# Side-chain replacements in a minibinder against a BFN domain-containing protein

Target, a BFN domain-containing protein: MLIEMKVEGLLFDPRSGMYILLLQQVDGEETLPIWIGKPEADSIALALGKVLTPRPLTHDLIKNILDELEVRITKVVITDLIDNTYYALIYTHDGIREKTIDSRPSDAVAIALRVQAPIFVEEGIFELRKADELEEWLKNLKPEDFGNIM

Starting binder: MIKRFDTLEEALQGFDDWVEEHGDDGVDALIYPGPEGEFYLVVFPREWYRNPDKFAVFLLKILKFWIRRNQ

Backbone model:
């Protein structure tokens, strides 16, 4: 079963030097954080801010190639978590048949934002995650628990 | 602790400065790149990061709410 998601935002983790892509269930409570690299995070950030660049970047070029070949992206799906690696499929349609393209979640999301395709996660990824006491405590956190913003 | 900086370098230095003043025992940090090119350094007890997936989500939601209200 597919769960529709939206990009909630990005965080930088200075310990790992990576960014955290945060996906939030549309009209729901499920969340999915995915650690990604800086180039992919930058690409996603550009798409979120609808920033136009003078020359097409890699994800723009991929979109342009598919447009020229008259292939539409219908959705992207994060399908599996295997050995701490998330897998994704980009669903395409050329007017005759549907096909899938194996992709990293970061690339799939970057492209989906550019073509306004919906982003989904397989429900099974969430079934291994459950609330615990730490999660309950987190729901009660407020900005003042961190002290003053300076 | 949440503190705003103009650049990522300044935010990273801000964490080093905070650790120098208060010690590095039991804390972690995350940095939120804000919508206007600013950066927010968040320093918190490491035990809050026990489940980093869930904590990162809640932190981002809290930060976006705070930033929006302080515009």
């Amino acid at each position: 079963m597919l769960i529709e998601m939206k990009v909630e935002g990005l965080l930088f983790d200075p310990r790992s030097g990576m960014y955290i892509l945060l996906l939030q269930q549309v009209d729901g409570e499920e969340t999915l954080p995915i650690w990604i690299g800086k180039p992919e995070a930058d690409s996603i950030a550009l798409a979120l801010g609808k920033v136009l660049t003078p020359r097409p970047l890699t994800h723009d070029l991929i979109k342009n190639i598919l447009d020229e070949l008259e292939v539409r992206i219908t959705k992207v799906v994060i399908t599996d978590l295997i050995d701490n690696t998330y897998y994704a499929l980009i669903y395409t349609h050329d007017g005759i048949r549907e096909k899938t393209i194996d992709s990293r979640p970061s690339d799939a999301v970057a492209i989906a934002l550019r073509v306004q395709a919906p982003i989904f996660v397989e429900e099974g990824i969430f079934e291994l995650r459950k609330a615990d006491e730490l999660e309950e405590w987190l729901k009660n956190l407020k900005p003042e628990d961190f002290g003053n913003i300076m | 602790m949440i503190k705003r900086f103009d650049t990522l370098e300044e935010a990273l230095q801000g964490f080093d400065d905070w650790v120098e003043e208060h010690g590095d025992d039991g804390v972690d940090a995350l940095i939120y790149p804000g919508p206007e090119g600013e950066f927010y350094l968040v320093v918190f007890p490491r035990e809050w990061y026990r489940n980093p997936d869930k904590f990162a989500v809640f932190l981002l939601k809290i930060l976006k709410f705070w930033i929006r209200r302080n515009q």

Every structure and every judgment of binding below comes from prediction rather than measurement.

## Lys54→Ala

Checked in silico, Lys54→Ala looks like a wash, so the starting design remains the incumbent, the best design so far. In the binder's third helix, Lys54 forms a salt bridge with target Glu135 but also lies near the positive charge of target Arg129. Alanine still touches Glu135 while giving up both the attraction and the repulsion, which may roughly cancel.

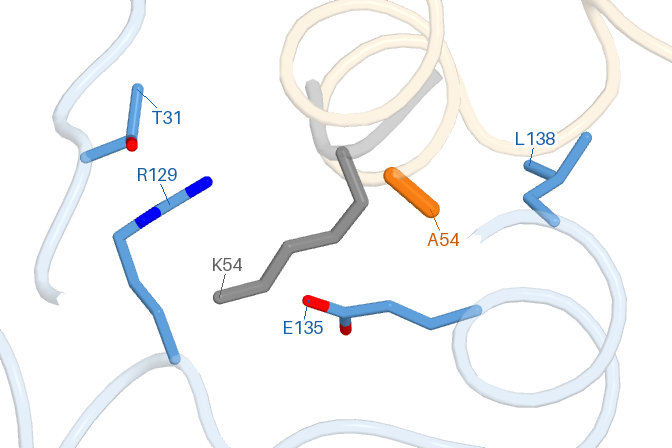
Lys54→Ala, with the old side chain gray, the new one orange, and target residues, including Arg129 and Glu135, blue. These views use one predicted model apiece and draw its polar contacts as dashes; the text goes by what most predictions agree on, which may be fewer bonds.

## Phe44→Met

Phe44→Met, compared with the incumbent, is predicted to reduce affinity and is dropped. Phe44, on the binder's third strand, only grazes target Phe146, yet the methionine variant cannot be placed reliably on the target. So light a contact hardly explains the loss; the ring may help support the binder's own fold.

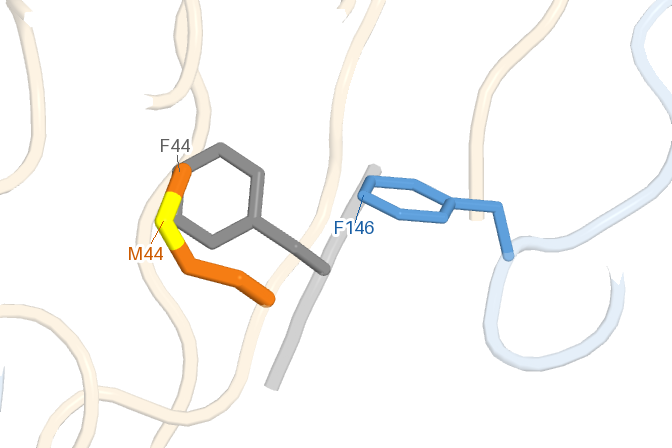
Phe44→Met beside target Phe146.

## Leu8→Tyr/Ala56→Leu

The expected effect of Leu8→Tyr/Ala56→Leu on affinity is detrimental, and neither is kept. Leu8 in the binder's first helix rests against target Phe12, and Ala56 in its third helix against target Ile20. The variant has no dependable bound arrangement. Both replacements add bulk, so crowding is plausible, but neither can be singled out.

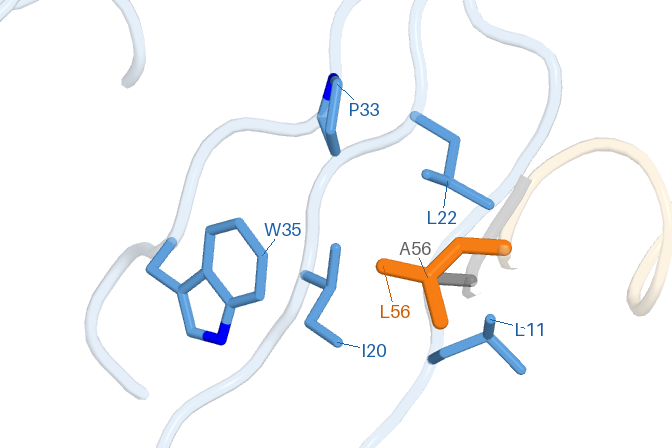
Ala56→Leu among target Leu11, Ile20, Leu22, Pro33 and Trp35.

## Leu60→Glu

Modelled binding worsens with Leu60→Glu, so leucine stays. From the binder's third helix, Leu60 lies against target Glu8, Gly9, Leu11 and Leu22; with glutamate, no convincing complex emerges. A carboxylate here would probably have to shed water beside the leucines while approaching the like charge of Glu8.

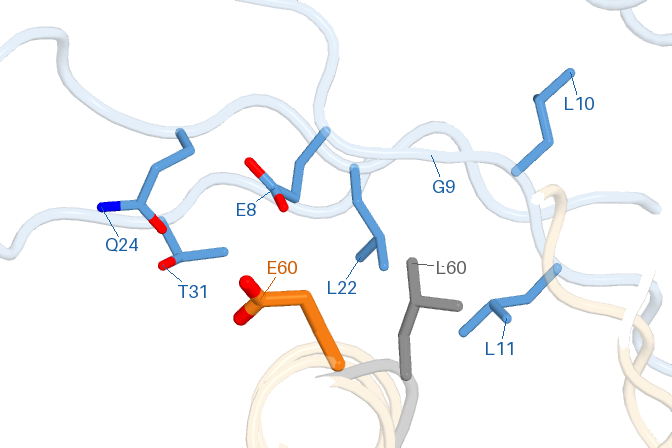
Leu60→Glu with target residues including Glu8, Gly9, Leu11 and Leu22.

## Pro33→Glu

Pro33→Glu is predicted to enhance affinity greatly over the incumbent, and takes its place. On the binder's second strand, proline only skims target Leu10, Leu11, Phe12 and Tyr19. Glutamate makes a backbone-to-backbone hydrogen bond with Leu10. Proline lacks the amide hydrogen used in strand pairing, so the gain probably owes more to the backbone than to the new charge.

Elsewhere, binder Tyr32 gains a hydrogen bond to the backbone of target Glu8, and binder Asp24 a salt bridge with target Arg15, while binder Leu8 and Leu60 lose some packing.

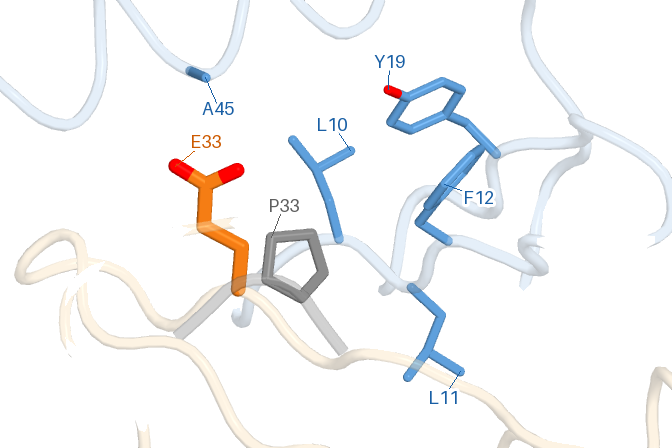
Pro33→Glu near target Leu10, Leu11, Phe12 and Tyr19.

## Arg50→Pro

The computed effect of Arg50→Pro on affinity is strongly detrimental, and the incumbent stands. Arg50, in the binder's second helix, has only marginal contact with target Leu134, but the variant finds no reliable position on the target. Proline may distort the helix and displace its neighbours.

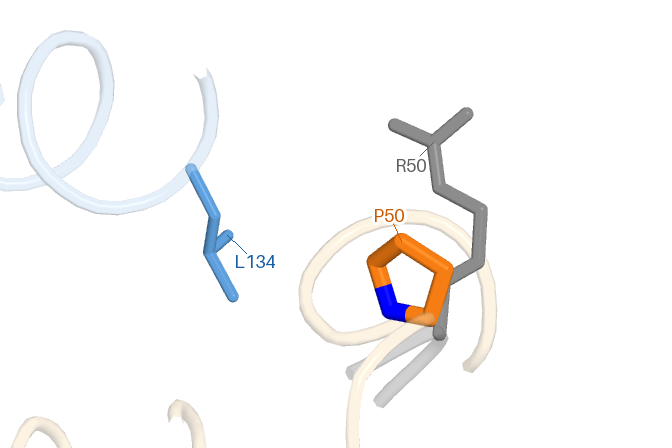
Arg50→Pro beside target Leu134.

## Tyr49→Leu

In silico, Tyr49→Leu looks like a major downgrade and is set aside. Tyr49, also in the binder's second helix, hydrogen-bonds to target Asp13. Leucine is shorter and has no hydroxyl to offer a carboxylate, which may be why the variant's placement becomes uncertain.

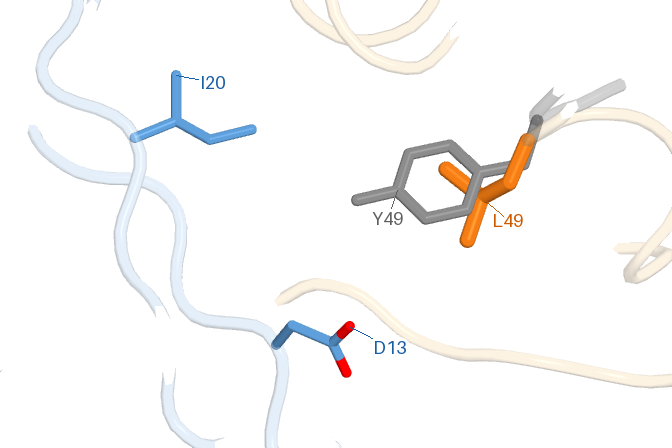
Tyr49→Leu with target Asp13 and Ile20.

## Ala29→Ile/Asp53→Asn

Ala29→Ile/Asp53→Asn is predicted to reduce affinity sharply relative to the incumbent, and both are discarded. Binder Ala29, on the second strand, brushes target Asp13 and Pro14. Binder Asp53, in the third helix, meets target Pro33 and forms a salt bridge with target Arg129. No trustworthy complex results, whether because asparagine removes the charge, isoleucine crowds the strand, or both.

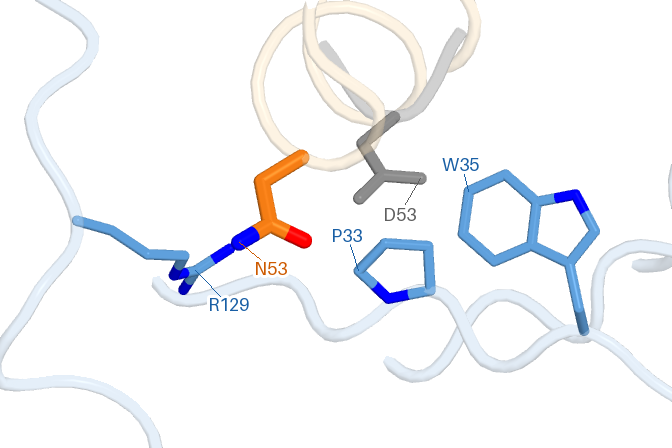
Asp53→Asn with target Pro33, Trp35 and Arg129.

## Asp24→Thr/Leu30→Val

For Asp24→Thr/Leu30→Val, the expected effect on affinity is a large loss, leaving the incumbent unchanged. Asp24, in a binder loop, pairs with target Arg15, while Leu30 on the binder's second strand leans on target Asp13. The variant does not dock convincingly. Lost charge and shorter reach are both possible causes, and this pair cannot separate them.

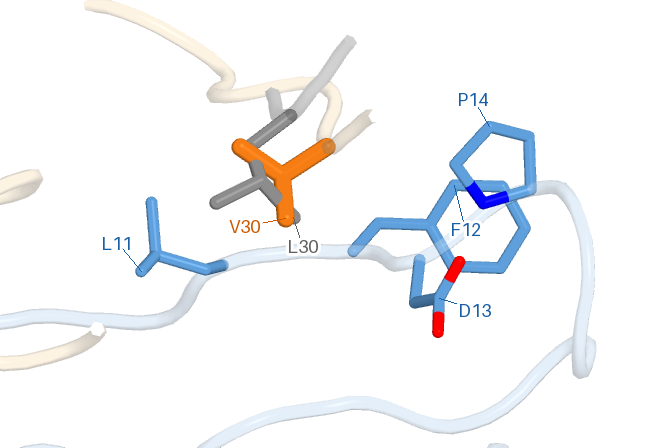
Leu30→Val alongside target Leu11, Phe12, Asp13 and Pro14.

## Tyr32→Trp

Tested computationally, Tyr32→Trp looks like a downgrade, so tyrosine remains. On the binder's second strand, Tyr32 hydrogen-bonds to the backbone of target Glu8 and nestles against target Gly9, Leu11 and Leu22. Tryptophan retains only the Leu11 contact. The larger ring seems to fit poorly, and gains elsewhere, including a salt bridge from binder Lys54 to target Asp132, do not compensate.

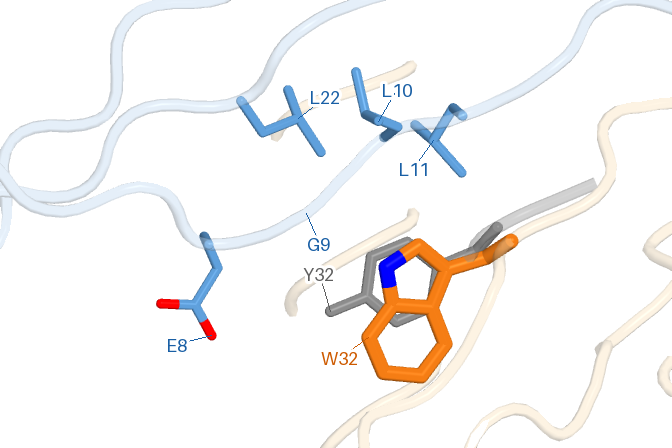
Tyr32→Trp with target Glu8, Gly9, Leu11 and Leu22.

## Phe58→Arg/Phe65→Glu

Phe58→Arg/Phe65→Glu, compared with the incumbent, is predicted to enhance affinity, and both are carried forward. Each lies in the binder's third helix. Where Phe58 rests on target Leu138 and Leu141, arginine lies along target Leu138 and Lys139 and hydrogen-bonds to their backbones and that of Leu141. Its long stem can preserve packing while its tip reaches carbonyl oxygens.

Binder Glu65 keeps the old contact with target Pro143, which binder Trp66 now touches too. Arginine offers the more visible explanation, but neither replacement is tested alone.

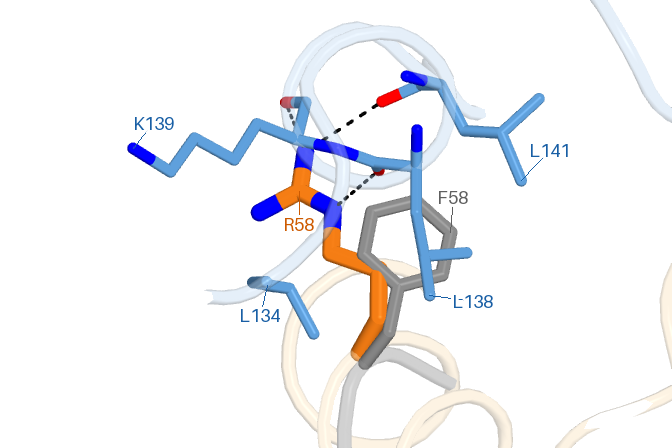
Phe58→Arg with target Leu134, Leu138, Lys139 and Leu141.

## Met1→Trp

Little effect on affinity is expected from Met1→Trp, and it is not adopted. Either residue, on the binder's first strand, makes a main-chain hydrogen bond with the backbone of target Phe146. That bond does not involve the side chain, which likely explains the tolerance.

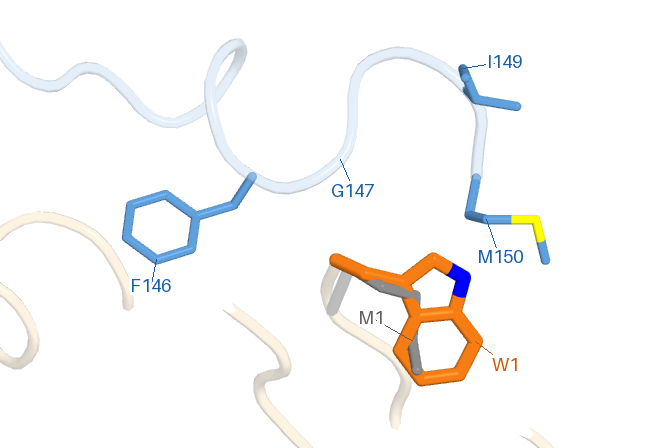
Met1→Trp near target Phe146, Ile149 and Met150.

## Ile31→Lys

In the prediction, Ile31→Lys looks like a severe downgrade and is rejected. Ile31, on the binder's second strand, both pairs with the backbone of target Phe12 and packs against that residue. The lysine variant has no well-defined binding mode. A branched hydrophobic side chain probably suits the strand and its aromatic neighbour better than a flexible, charged one.

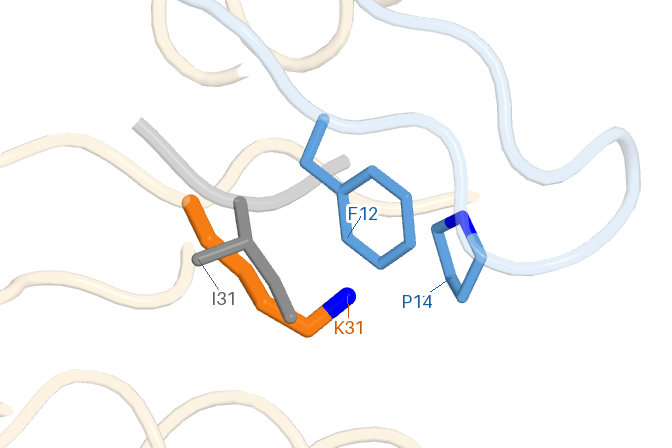
Ile31→Lys, with the variant laid onto the earlier design's pose, beside target Phe12 and Pro14.

## Lys54→Ala

Lys54→Ala, compared with the present incumbent, is predicted to enhance affinity and is kept. In this background, binder Lys54 touches target Asp132 and Leu134 and hydrogen-bonds to the backbone of target Glu133. Alanine contacts target Glu135 instead. Meanwhile, binder Tyr49 and Arg50 settle against target Asp13 and Leu134, respectively, and binder Asn51 hydrogen-bonds to target Asp132.

The small side chain may let its neighbours approach more closely. Unlike in the starting design, it also sacrifices no salt bridge, which could explain why the same replacement fares differently.

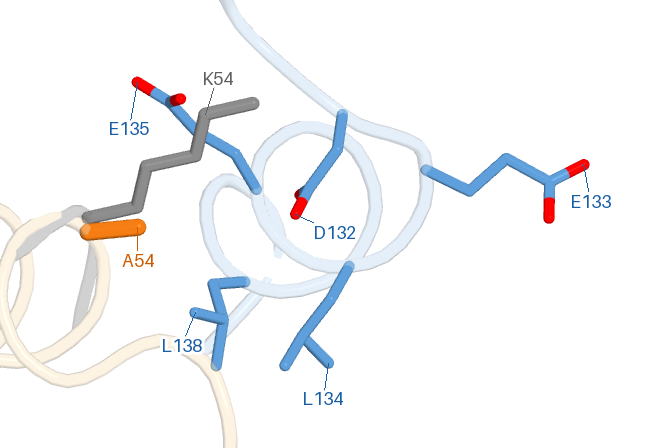
Lys54→Ala with target Asp132, Glu133, Leu134 and Glu135.

## Trp48→Tyr

The predicted effect of Trp48→Tyr on affinity is negligible, so tryptophan stays. From the binder's second helix, Trp48 contacts target Trp137, Leu141, Asp145 and Phe146. Tyrosine keeps all but Asp145, suggesting that a smaller aromatic ring covers this largely hydrophobic patch adequately.

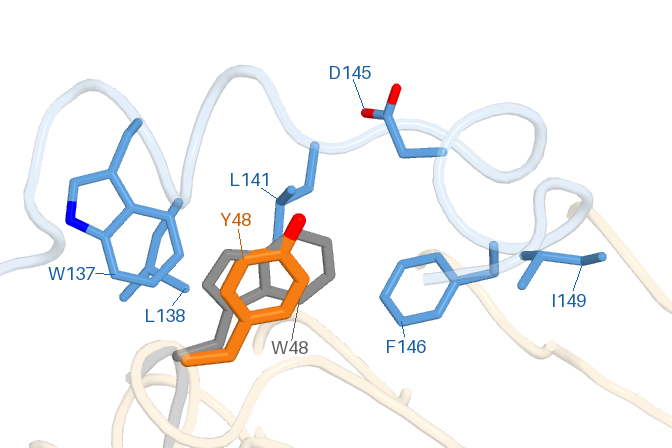
Trp48→Tyr among target Trp137, Leu141, Asp145 and Phe146.

## Gly34→Thr

Checked in silico, Gly34→Thr looks like an upgrade and becomes the incumbent. Gly34, on the binder's second strand, has no consistent target contact, and threonine only grazes target Gly9, so direct contact explains little. Threonine favors strand conformations and may steady this segment. Farther away, binder Trp18 meets target Ile149, and binder Asp24 and Val27 engage target Arg15, although binder Tyr49, Arg50 and Ala54 lose packing.

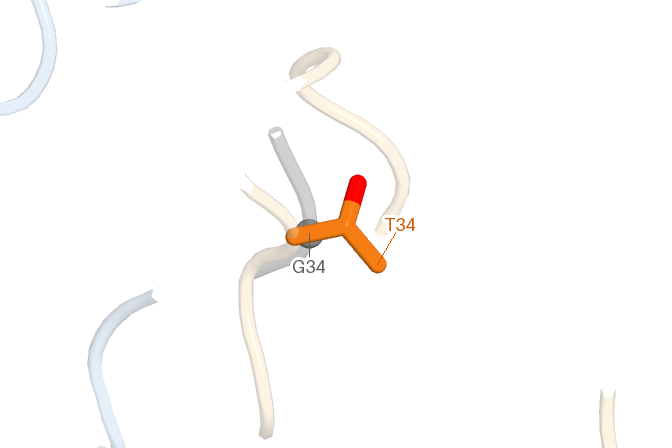
Gly34→Thr, with no target residue close enough to be drawn.

## Trp66→Tyr

Trp66→Tyr is predicted to preserve the incumbent's affinity and is not taken up. Both rings reach target Pro143 from the binder's third helix. Aromatic faces commonly sit well against proline, and either appears sufficient here.

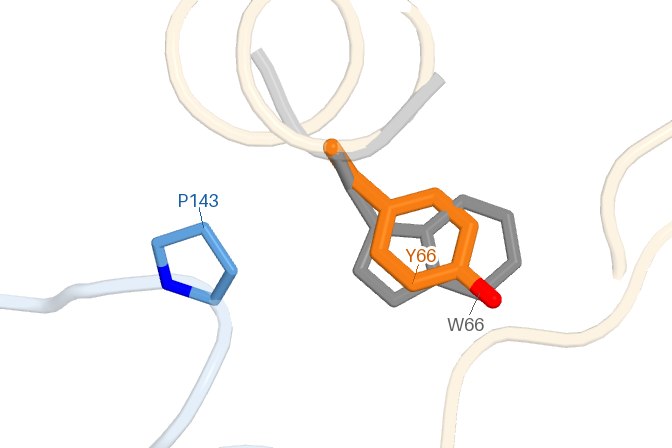
Trp66→Tyr beside target Pro143.

## Pro45→Val/Ile62→Trp

The modelled effect of Pro45→Val/Ile62→Trp on affinity is heavily detrimental, and neither is retained. On the binder's third strand, valine keeps proline's contact with target Ile149. In its third helix, tryptophan keeps isoleucine's contacts with target Pro143 and Phe146 but loses target Leu141. Binder Leu12, Trp18 and Glu65 also lose contacts. The bulky ring may shift the interface, though removing proline could contribute as well.

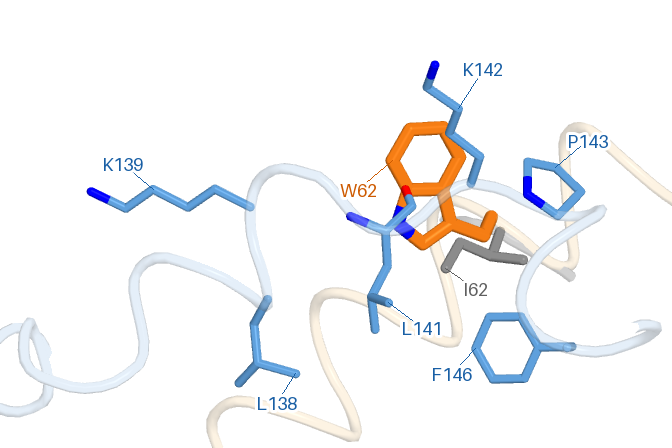
Ile62→Trp with target residues including Leu141, Pro143 and Phe146.

## His22→Met

By computation, His22→Met looks like an even trade, and the incumbent holds. Either side chain lies against target Met150 from the binder's first helix, so this contact seems not to need histidine's polarity.

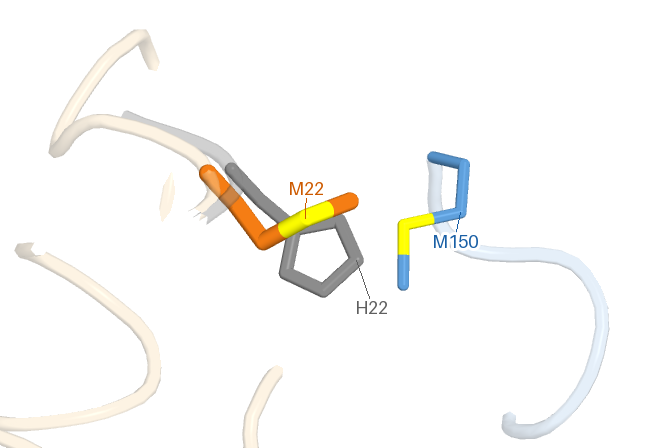
His22→Met beside target Met150.

## Pro33→Glu/Gly34→Thr/Lys54→Ala/Phe58→Arg/Phe65→Glu

The best design overall carries these replacements. It is predicted to bind far better than the starting design, and its interface is modelled with confidence.

Final binder: MIKRFDTLEEALQGFDDWVEEHGDDGVDALIYETPEGEFYLVVFPREWYRNPDAFAVRLLKILKEWIRRNQ

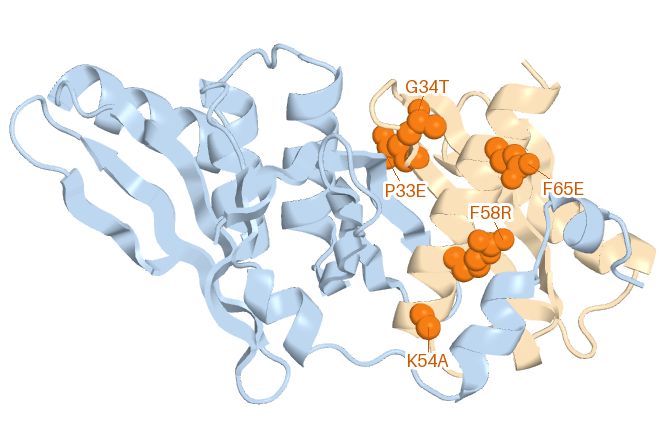
The final complex, with the target pale blue, the binder pale orange, and side chains that differ from the start as orange spheres.

## What this target wants from a binder

The predictions favor a second strand that pairs with the target backbone at Leu10 and Phe12. On the binder, that means hydrophobic Ile31, Tyr32 with its ring and hydroxyl, an available backbone amide at position 33, and threonine over glycine at 34.

They also favor hydrophobic cover for target Leu141, Pro143 and Phe146, supplied by binder Phe44, Trp48, Leu59, Ile62 and Trp66, with tyrosine tolerated at 48 or 66. Binder position 60 does better with leucine than glutamate, 49 with tyrosine than leucine, and 54 with alanine in the later background. Binder Arg58 and Glu65 are favored as a pair. Around these contacts, the modelled charges are largely complementary: binder Asp24 and Asp28 face target Arg15, binder Asp53 faces target Arg129, and binder Lys64 and Arg69 face target Glu8 and Glu144, respectively.

The predictions argue against charge at binder positions 31 and 60, proline at 50, tryptophan at 32 and methionine at 44. Added bulk at 8, 29, 56 or 62 and loss of the acids at 24 or 53 also warrant caution, although each is seen only alongside another replacement.